# Side-chain substitutions in a minibinder for a hydrogenase maturation protease

The target was a hydrogenase maturation protease from Armatimonadetes bacterium RBG_16_67_12, or possibly a single domain of it.

Target sequence: MPTQREILIVAVGNDLLGDDAVGVVAGLALKAEGLPVEISVRSGLALLDHIEGVGKVLLIDSQTTGGAPGEIEEFVLTPSVVRSPSPHYLGYGEALAVGRAVGLDLPDEIRVLAVERTGATNIGAGLSDSVRAALPALIHRARDIVRGWSRHEVAA

The binder was a miniprotein of 70 residues.

Starting sequence: NVFDFIERLMEKYPGEVRDYFREIRNFLAKLRRRGFSDRELDEVAEWLLNFAARLYGIDLSDDMREYRRQ

Modelled complex:
């Protein structure tokens, strides 16, 4: 019987690039609490390596959509709706399309928590004040999502 | 073969583009281990390379045309 996880958090980002690290920082905190977390570079193909065989996935990432830095957006990826938090990198939608076309066992639900950041990159600077201030809410919401999934798994 | 082609692209393009090509190569290697044919690997590679060209603003058309002739 293949090993299969029902729930996984994929924390996306690069901890050397200022605010691009926010997903990783949140993910490491959640991992320290004992939640199932994997760290990924921001790539749709890397995502496929993490999520194959997983039932439900939470992505924690950053985005640059022009909103106020530190704002958290939550949305669900569906087969008919494709969205990437980082339009300047390989999109999650294209990777999911390729993965489905080649027959990968992909999750039933992929939910995204994305923290708005500026496009500026400050190597080695750590998180900006506004993005750092979002961490408690980001971590709290991520934990709530996973707990909700776990309760539904048991009740079903 | 498509793996040699991807390796040549990795030599030509540095940075994030090289990293993405490495990811393509690794993904294709996984598919090969699952029994994908050379033709199927070429099709997936073409899909992913066309996307990379669009994503990174690079022109791979001559490279891909040359590979297809082989």
């Amino acid at each position: 019987m293949p090993t299969q996880r029902e729930i996984l958090i994929v924390a996306v980002g690069n901890d050397l690039l200022g605010d691009d690290a926010v997903g990783v920082v949140a993910g490491l905190a959640l991992k320290a609490e004992g939640l199932p977390v994997e760290i990924s570079v921001r790539s749709g193909l890397a995502l496929l390596d993490h999520i194959e065989g997983v039932g439900k996935v939470l992505l924690i990432d950053s985005q640059t959509t022009g909103g106020a830095p530190g704002e958290i957006e939550e949305f669900v990826l569906t087969p008919s709706v494709v969205r990437s938090p980082s339009p300047h990198y390989l999109g999650y939608g294209e990777a999911l399309a390729v993965g489905r076309a080649v027959g990968l066992d992909l999750p039933d639900e992929i939910r995204v928590l994305a923290v708005e950041r500026t496009g500026a990159t400050n190597i080695g600077a750590g998180l900006s004040d506004s993005v750092r201030a979002a961490l408690p809410a980001l971590i709290h919401r991520a934990r709530d999502i996973v707990r909700g999934w776990s309760r539904h798994e048991v009740a079903a | 073969n498509v793996f040699d082609f991807i390796e040549r692209l990795m030599e030509k393009y540095p940075g994030e583009v090289r990293d993405y090509f490495r990811e393509i190569r690794n993904f294709l290697a996984k598919l090969r281990r699952r029994g994908f044919s050379d033709r199927e690997l070429d099709e997936v590679a073409e899909w992913l390379l066309n996307f990379a060209a669009r994503l990174y603003g690079i022109d791979l058309s001559d490279d891909m045309r040359e590979y297809r002739r082989q």

The site on the target was largely helical. It combined nonpolar residues, including L45, L48, L90, V98, V102 and L104, with the polar S43 and the acidic D49, E52 and E94. The starting binder faced it with Y20, E23, I24, F27, K30, L31 and R34 from helix 2, F36 from a loop, and W47, L48 and F51 from helix 3.

All structures and effects on binding described here were computed, not measured. Each design was made from, and compared with, the best one so far, called the reference.

## Binder positions 51 and 23

The substitution F51E was predicted to be neutral, and the starting design remained the reference. The binder's phenylalanine had rested against target L90, G91 and E94. Glutamate still reached L90 and E94, but it lost G91 and put a negative charge close to that of E94. The contacts did not explain why these changes cost so little.

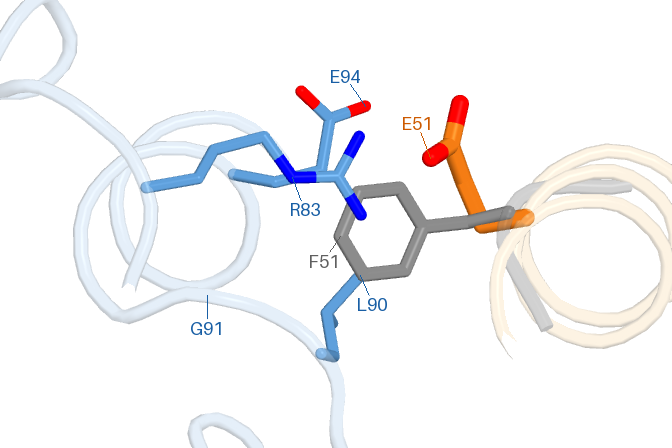
F51E beside target R83, L90, G91 and E94, with the old side chain in gray, the new one in orange and target residues in blue. Only one of the repeated predictions is pictured each time, with dashes for its possible hydrogen bonds; the discussion ignores those that don't recur across predictions.

For E23V, the predicted effect was strongly negative. Binder E23 had formed a hydrogen bond with target S43 while lying against L45, and the valine design could not be placed reliably on the target. Valine has no side-chain hydrogen-bonding group, and its branching close to the backbone suits helices poorly. Either property may have contributed.

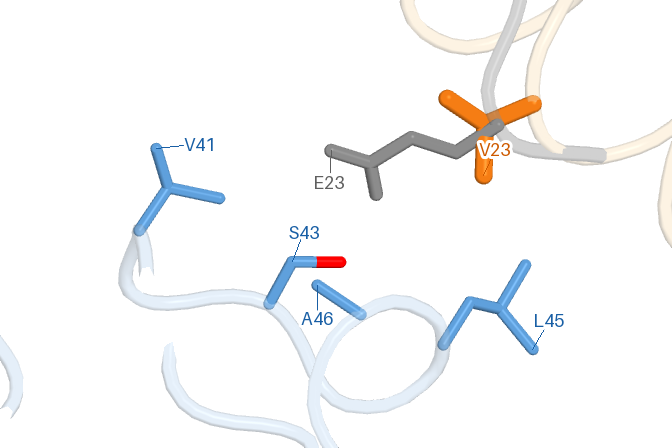
E23V with target V41, S43, L45 and A46.

F51H was expected to reduce affinity greatly. Histidine kept contact with target L90 and E94 but not G91. Elsewhere, binder Y20 lost target L45, binder F27 lost target L104, and binder W47 lost its hydrogen bond to target E94, although binder K30 gained packing against target D49. Since glutamate had been tolerated here, these wider shifts were a likelier cause than the removal of phenylalanine itself.

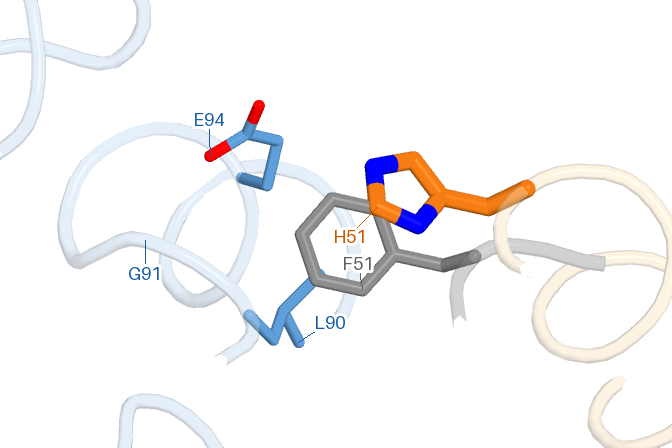
F51H next to target L90, G91 and E94.

The design carrying E23M+K30R was far inferior by the score. In the reference, binder E23 met target S43 and L45, and binder K30 formed salt bridges with target D49 and E52. Methionine removed a carboxylate, whereas arginine kept a positive charge in a different shape. The model gave no dependable binding arrangement, and the two effects could not be separated.

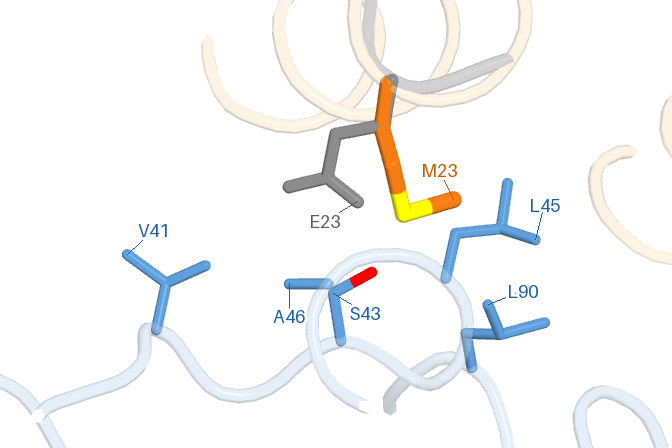
E23M near target S43, L45 and A46, with the variant superimposed on the earlier design's pose.

## Helix 2 against target L45 and V102

I24V was predicted to improve binding, and this design became the reference. The binder's isoleucine had packed against target L45, which valine, shorter by one carbon, only grazed. Less contact therefore accompanied a better prediction. The smaller side chain may have let its neighbors settle more comfortably around L45, although the contacts alone did not establish this.

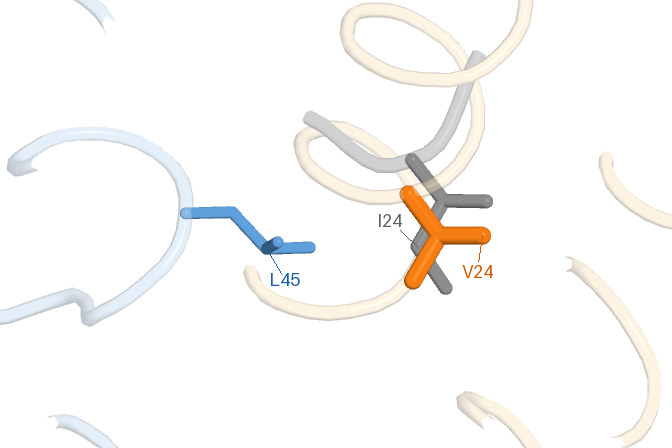
I24V beside target L45.

L31I, made with V24 now in place, was predicted to be strongly deleterious. Both side chains touched target V102, but in the isoleucine design binder W47 lost its hydrogen bond to target E94. Leucine and isoleucine are isomers that differ in where they branch. Moving the branch toward the backbone may have altered the seating of the helices enough to disturb a contact on helix 3.

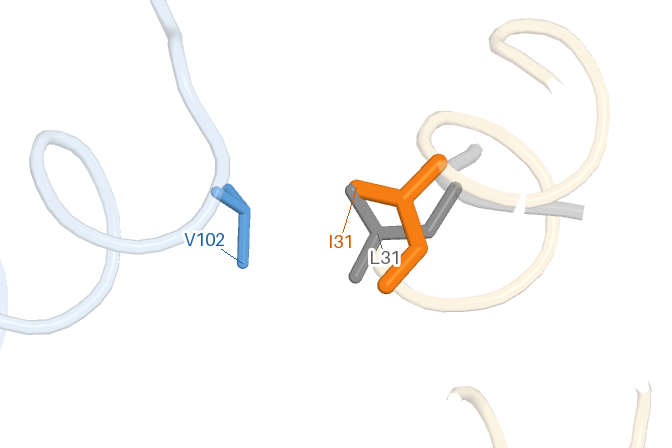
L31I beside target V102.

The predicted effect of E23Y was negative. In the V24 reference, binder E23 lay against target L45 but no longer showed the hydrogen bond to S43. Tyrosine spread across target V41, S43, L45 and A46. Its broader footprint brought no advantage, perhaps because a bulky, uncharged ring suited this partly polar spot less well than a carboxylate.

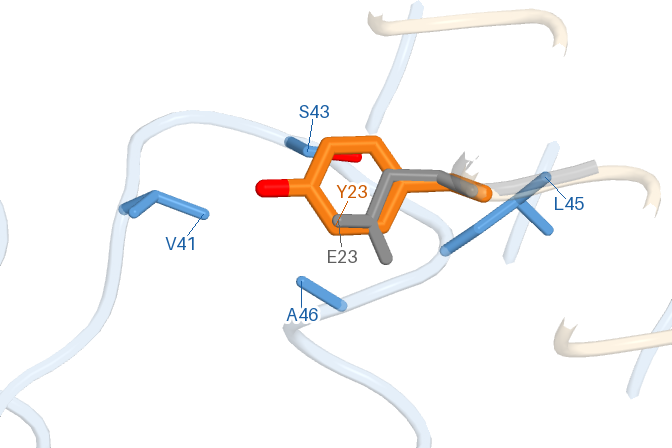
E23Y among target V41, S43, L45 and A46.

## Helix 3 against target E94 and V98

W47R was predicted to leave binding about the same and was not carried forward. The binder's tryptophan had donated a hydrogen bond to target E94 and covered A97, V98 and A101. Arginine formed a salt bridge with E94 and retained A97 and V98, though not A101. Both residues combine a hydrogen-bond donor with a sizable carbon framework, which probably let them play similar roles.

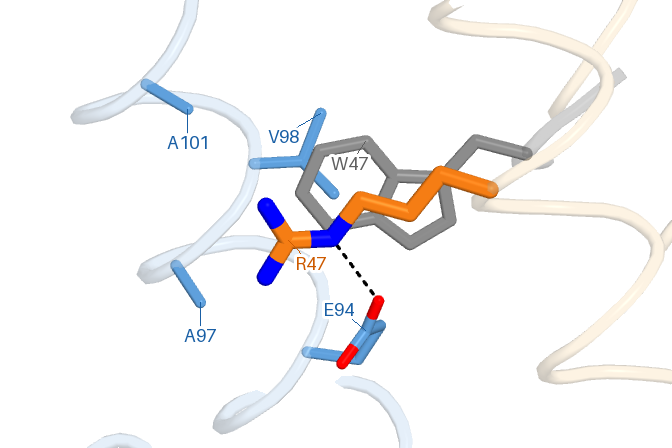
W47R with target E94, A97, V98 and A101.

Together, L48N+L55M were predicted to impair binding severely. Binder L48 had nestled against target L45 and V98, while binder L55 made only glancing contact with target P87. The new complex was too uncertain for contacts to be assigned. Placing a polar amide among nonpolar groups was a plausible cause, since it sheds water without gaining a bonding partner, but L48N was not tested alone.

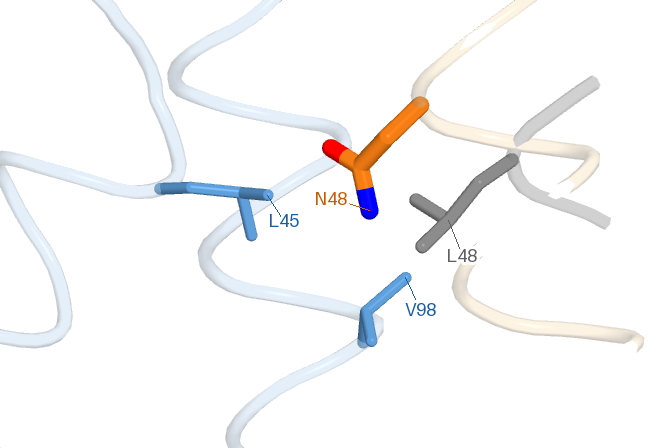
Binder substitution L48N with target L45 and V98.

## The charged and aromatic residues of the binding face

K30H was expected to cause a large fall in affinity. The binder's lysine had paired with target D49 and E52, and no trustworthy placement emerged with histidine. Histidine is shorter and mostly uncharged near neutral pH, so it was probably a poor partner for this acidic patch.

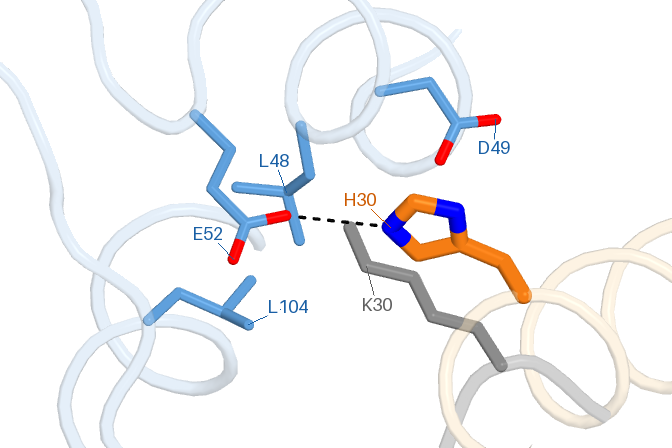
K30H near target L48, D49, E52 and L104.

Y20G+E23K had a strongly negative predicted effect. Both original binder residues had leaned on target L45, whereas the position of the new design was unresolved. Glycine removes an entire side chain and tends to destabilize helices, and lysine reversed the charge at position 23. Either substitution, or both, could have been responsible.

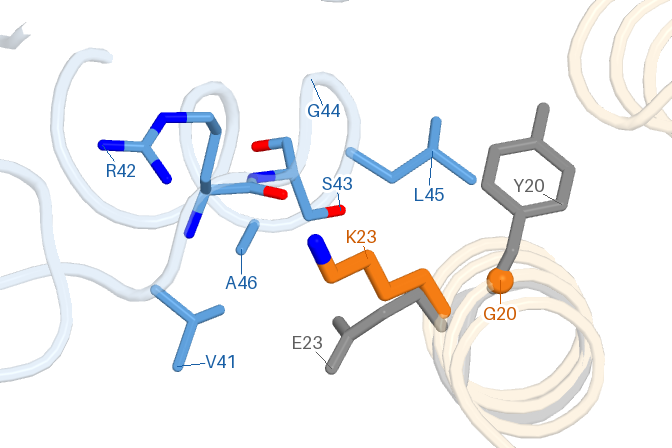
Y20G+E23K overlaid on the earlier design's pose, near target R42, S43, G44 and L45.

By the score, F27M was far inferior to the reference. Binder F27 had contacted target L45, L48, V98 and L104, joining segments that lie far apart in the target's sequence. With methionine, the model could not settle on a binding mode. Nonpolar character alone appeared insufficient, possibly because a flexible chain could not fill the space occupied by a broad, rigid ring.

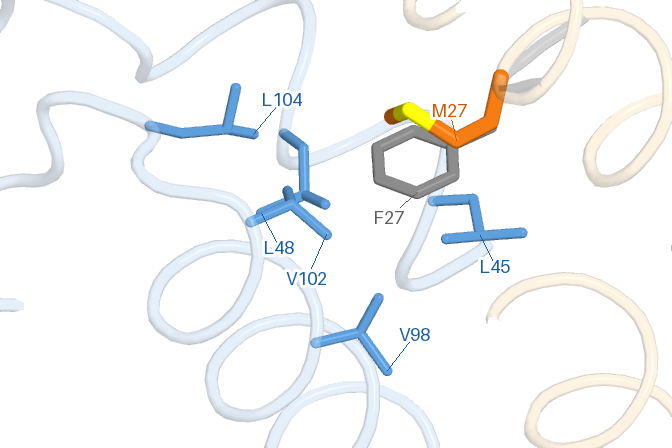
F27M among target L45, L48, V98 and L104, with the variant placed on the earlier design's pose.

The combination E23L+W47M was predicted to be highly deleterious. At binder position 23, leucine preserved the contact with target L45. At position 47, methionine kept only target V98, giving up A97, A101 and the hydrogen bond to E94. The contrast with W47R suggested that a polar link to E94 was useful, although the leucine may have shared in the loss.

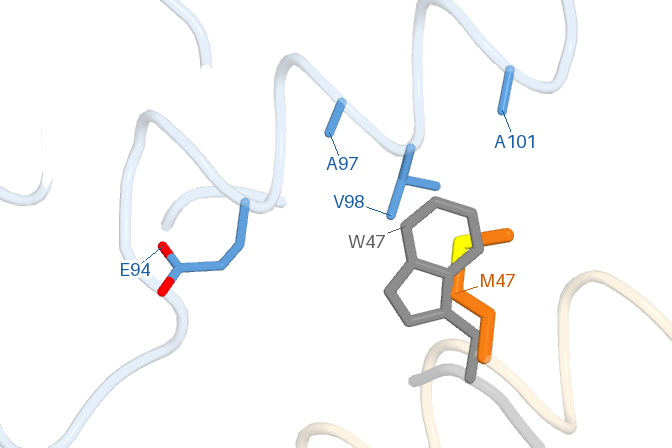
W47M with target E94, A97, V98 and A101.

L31A+R34F was expected to reduce affinity sharply. Binder L31 had rested on target V102, and binder R34 had formed a salt bridge with target E52. Alanine offers much less packing surface, and phenylalanine cannot balance a negative charge. The design lacked a reliable modelled complex, and neither substitution could be singled out.

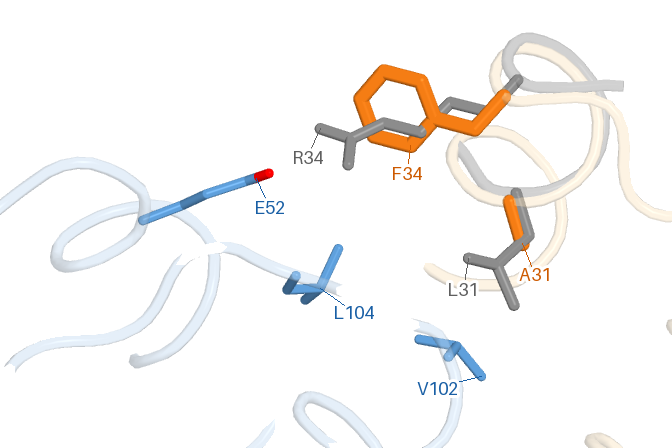
L31A+R34F superimposed on the earlier design's pose, beside target E52, V102 and L104.

A large impairment of binding was predicted for F27N. It removed the ring that had spanned target L45, L48, V98 and L104, and left the binder's placement uncertain. Asparagine is small and polar, an unlikely match for that cluster. Taken with F27M, the result suggested that this position depended on the size and shape of phenylalanine.

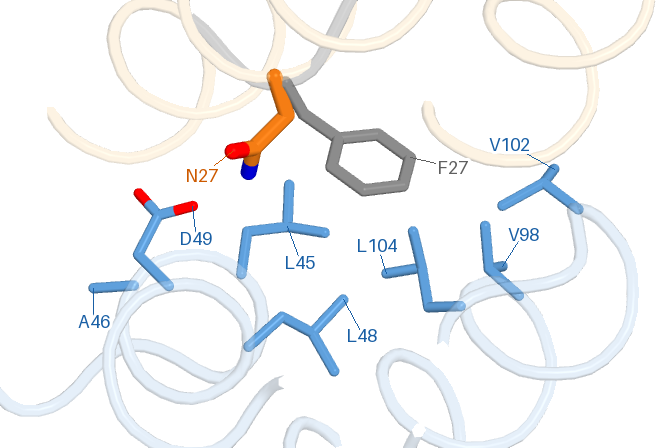
F27N laid over the earlier design's pose, among target L45, L48, V98 and L104.

## Helix 2 near target S43 and D49

E23D+N26R was predicted to be beneficial, and both substitutions joined V24 in a new reference. Where binder E23 had only touched target L45, the shorter aspartate kept that contact and also formed a hydrogen bond with S43. Binder N26 had made no consistent contact, whereas arginine reached target D49 to form a salt bridge, joining binder K30 and R34 opposite the acidic patch. Both interactions were plausible sources of the gain, but no design isolated either.

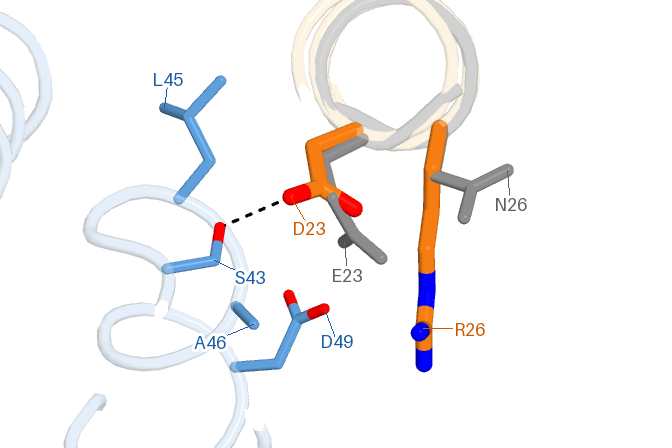
E23D+N26R with target S43, L45, A46 and D49.

D23Q was inferior by the score, so aspartate was retained. Glutamine preserved the hydrogen bond to target S43 and the packing against L45, and binder R54 even gained a salt bridge with target E94. The contacts thus did not account for the decline. Because R26 was present in both designs, the comparison did isolate a preference for aspartate over glutamine, perhaps reflecting its charge or its shorter, less flexible side chain.

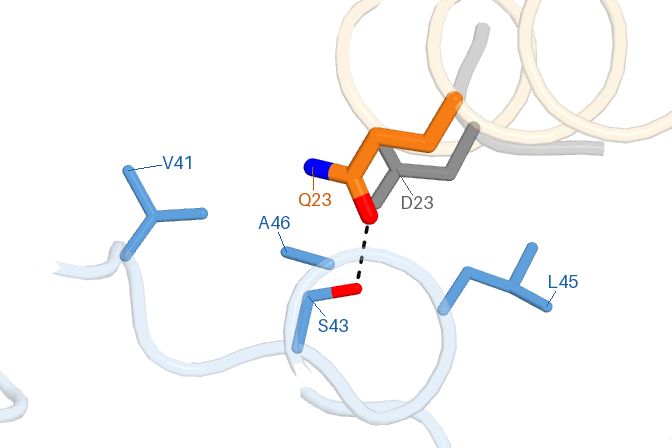
D23Q with target V41, S43, L45 and A46.

## The interface as a whole

The best design carried E23D+I24V+N26R. It was far superior to the starting design by the score, and its interface was predicted with confidence.

Final sequence: NVFDFIERLMEKYPGEVRDYFRDVRRFLAKLRRRGFSDRELDEVAEWLLNFAARLYGIDLSDDMREYRRQ

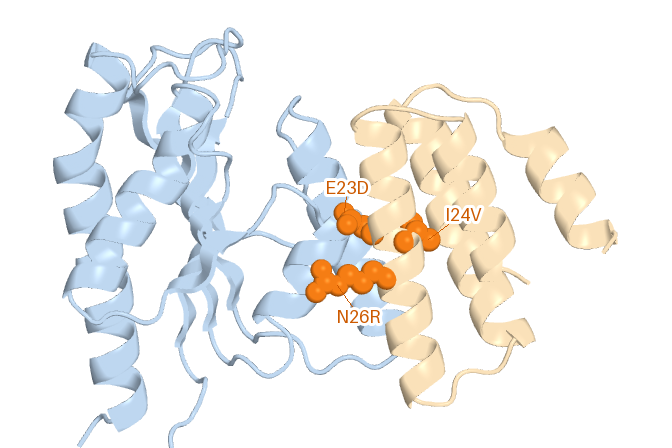
The whole final complex, with the target in pale blue, the binder in pale orange and the side chains introduced by E23D+I24V+N26R as orange spheres.

The predictions favored a binder with a closely fitted nonpolar center. Binder F27 spanned target L45, L48, V98 and L104, binder L31 and F36 covered target V102, and binder L48 met target L45 and V98. Shape appeared to matter as much as hydrophobicity: phenylalanine was preferred to methionine at position 27, leucine to isoleucine at 31, and valine to the larger isoleucine at 24.

Around that center, the predictions favored polar complementarity. Long, positively charged side chains at binder positions 26, 30 and 34 faced target D49 and E52, and aspartate at 23 bonded to target S43. Binder position 47 accepted tryptophan or arginine, each able to engage target E94 while lying against A97 and V98. Binder F51 and L55 extended the interface to target L90, with position 51 tolerating glutamate but not histidine.

The predictions argued against reshaping binder F27 or L31, replacing K30 with histidine, or giving up the acidic side chain at position 23. They also disfavored designs with glycine at 20, arginine at 30, phenylalanine at 34, methionine at 47 or 55, or asparagine at 48, although each of these was examined only alongside another substitution.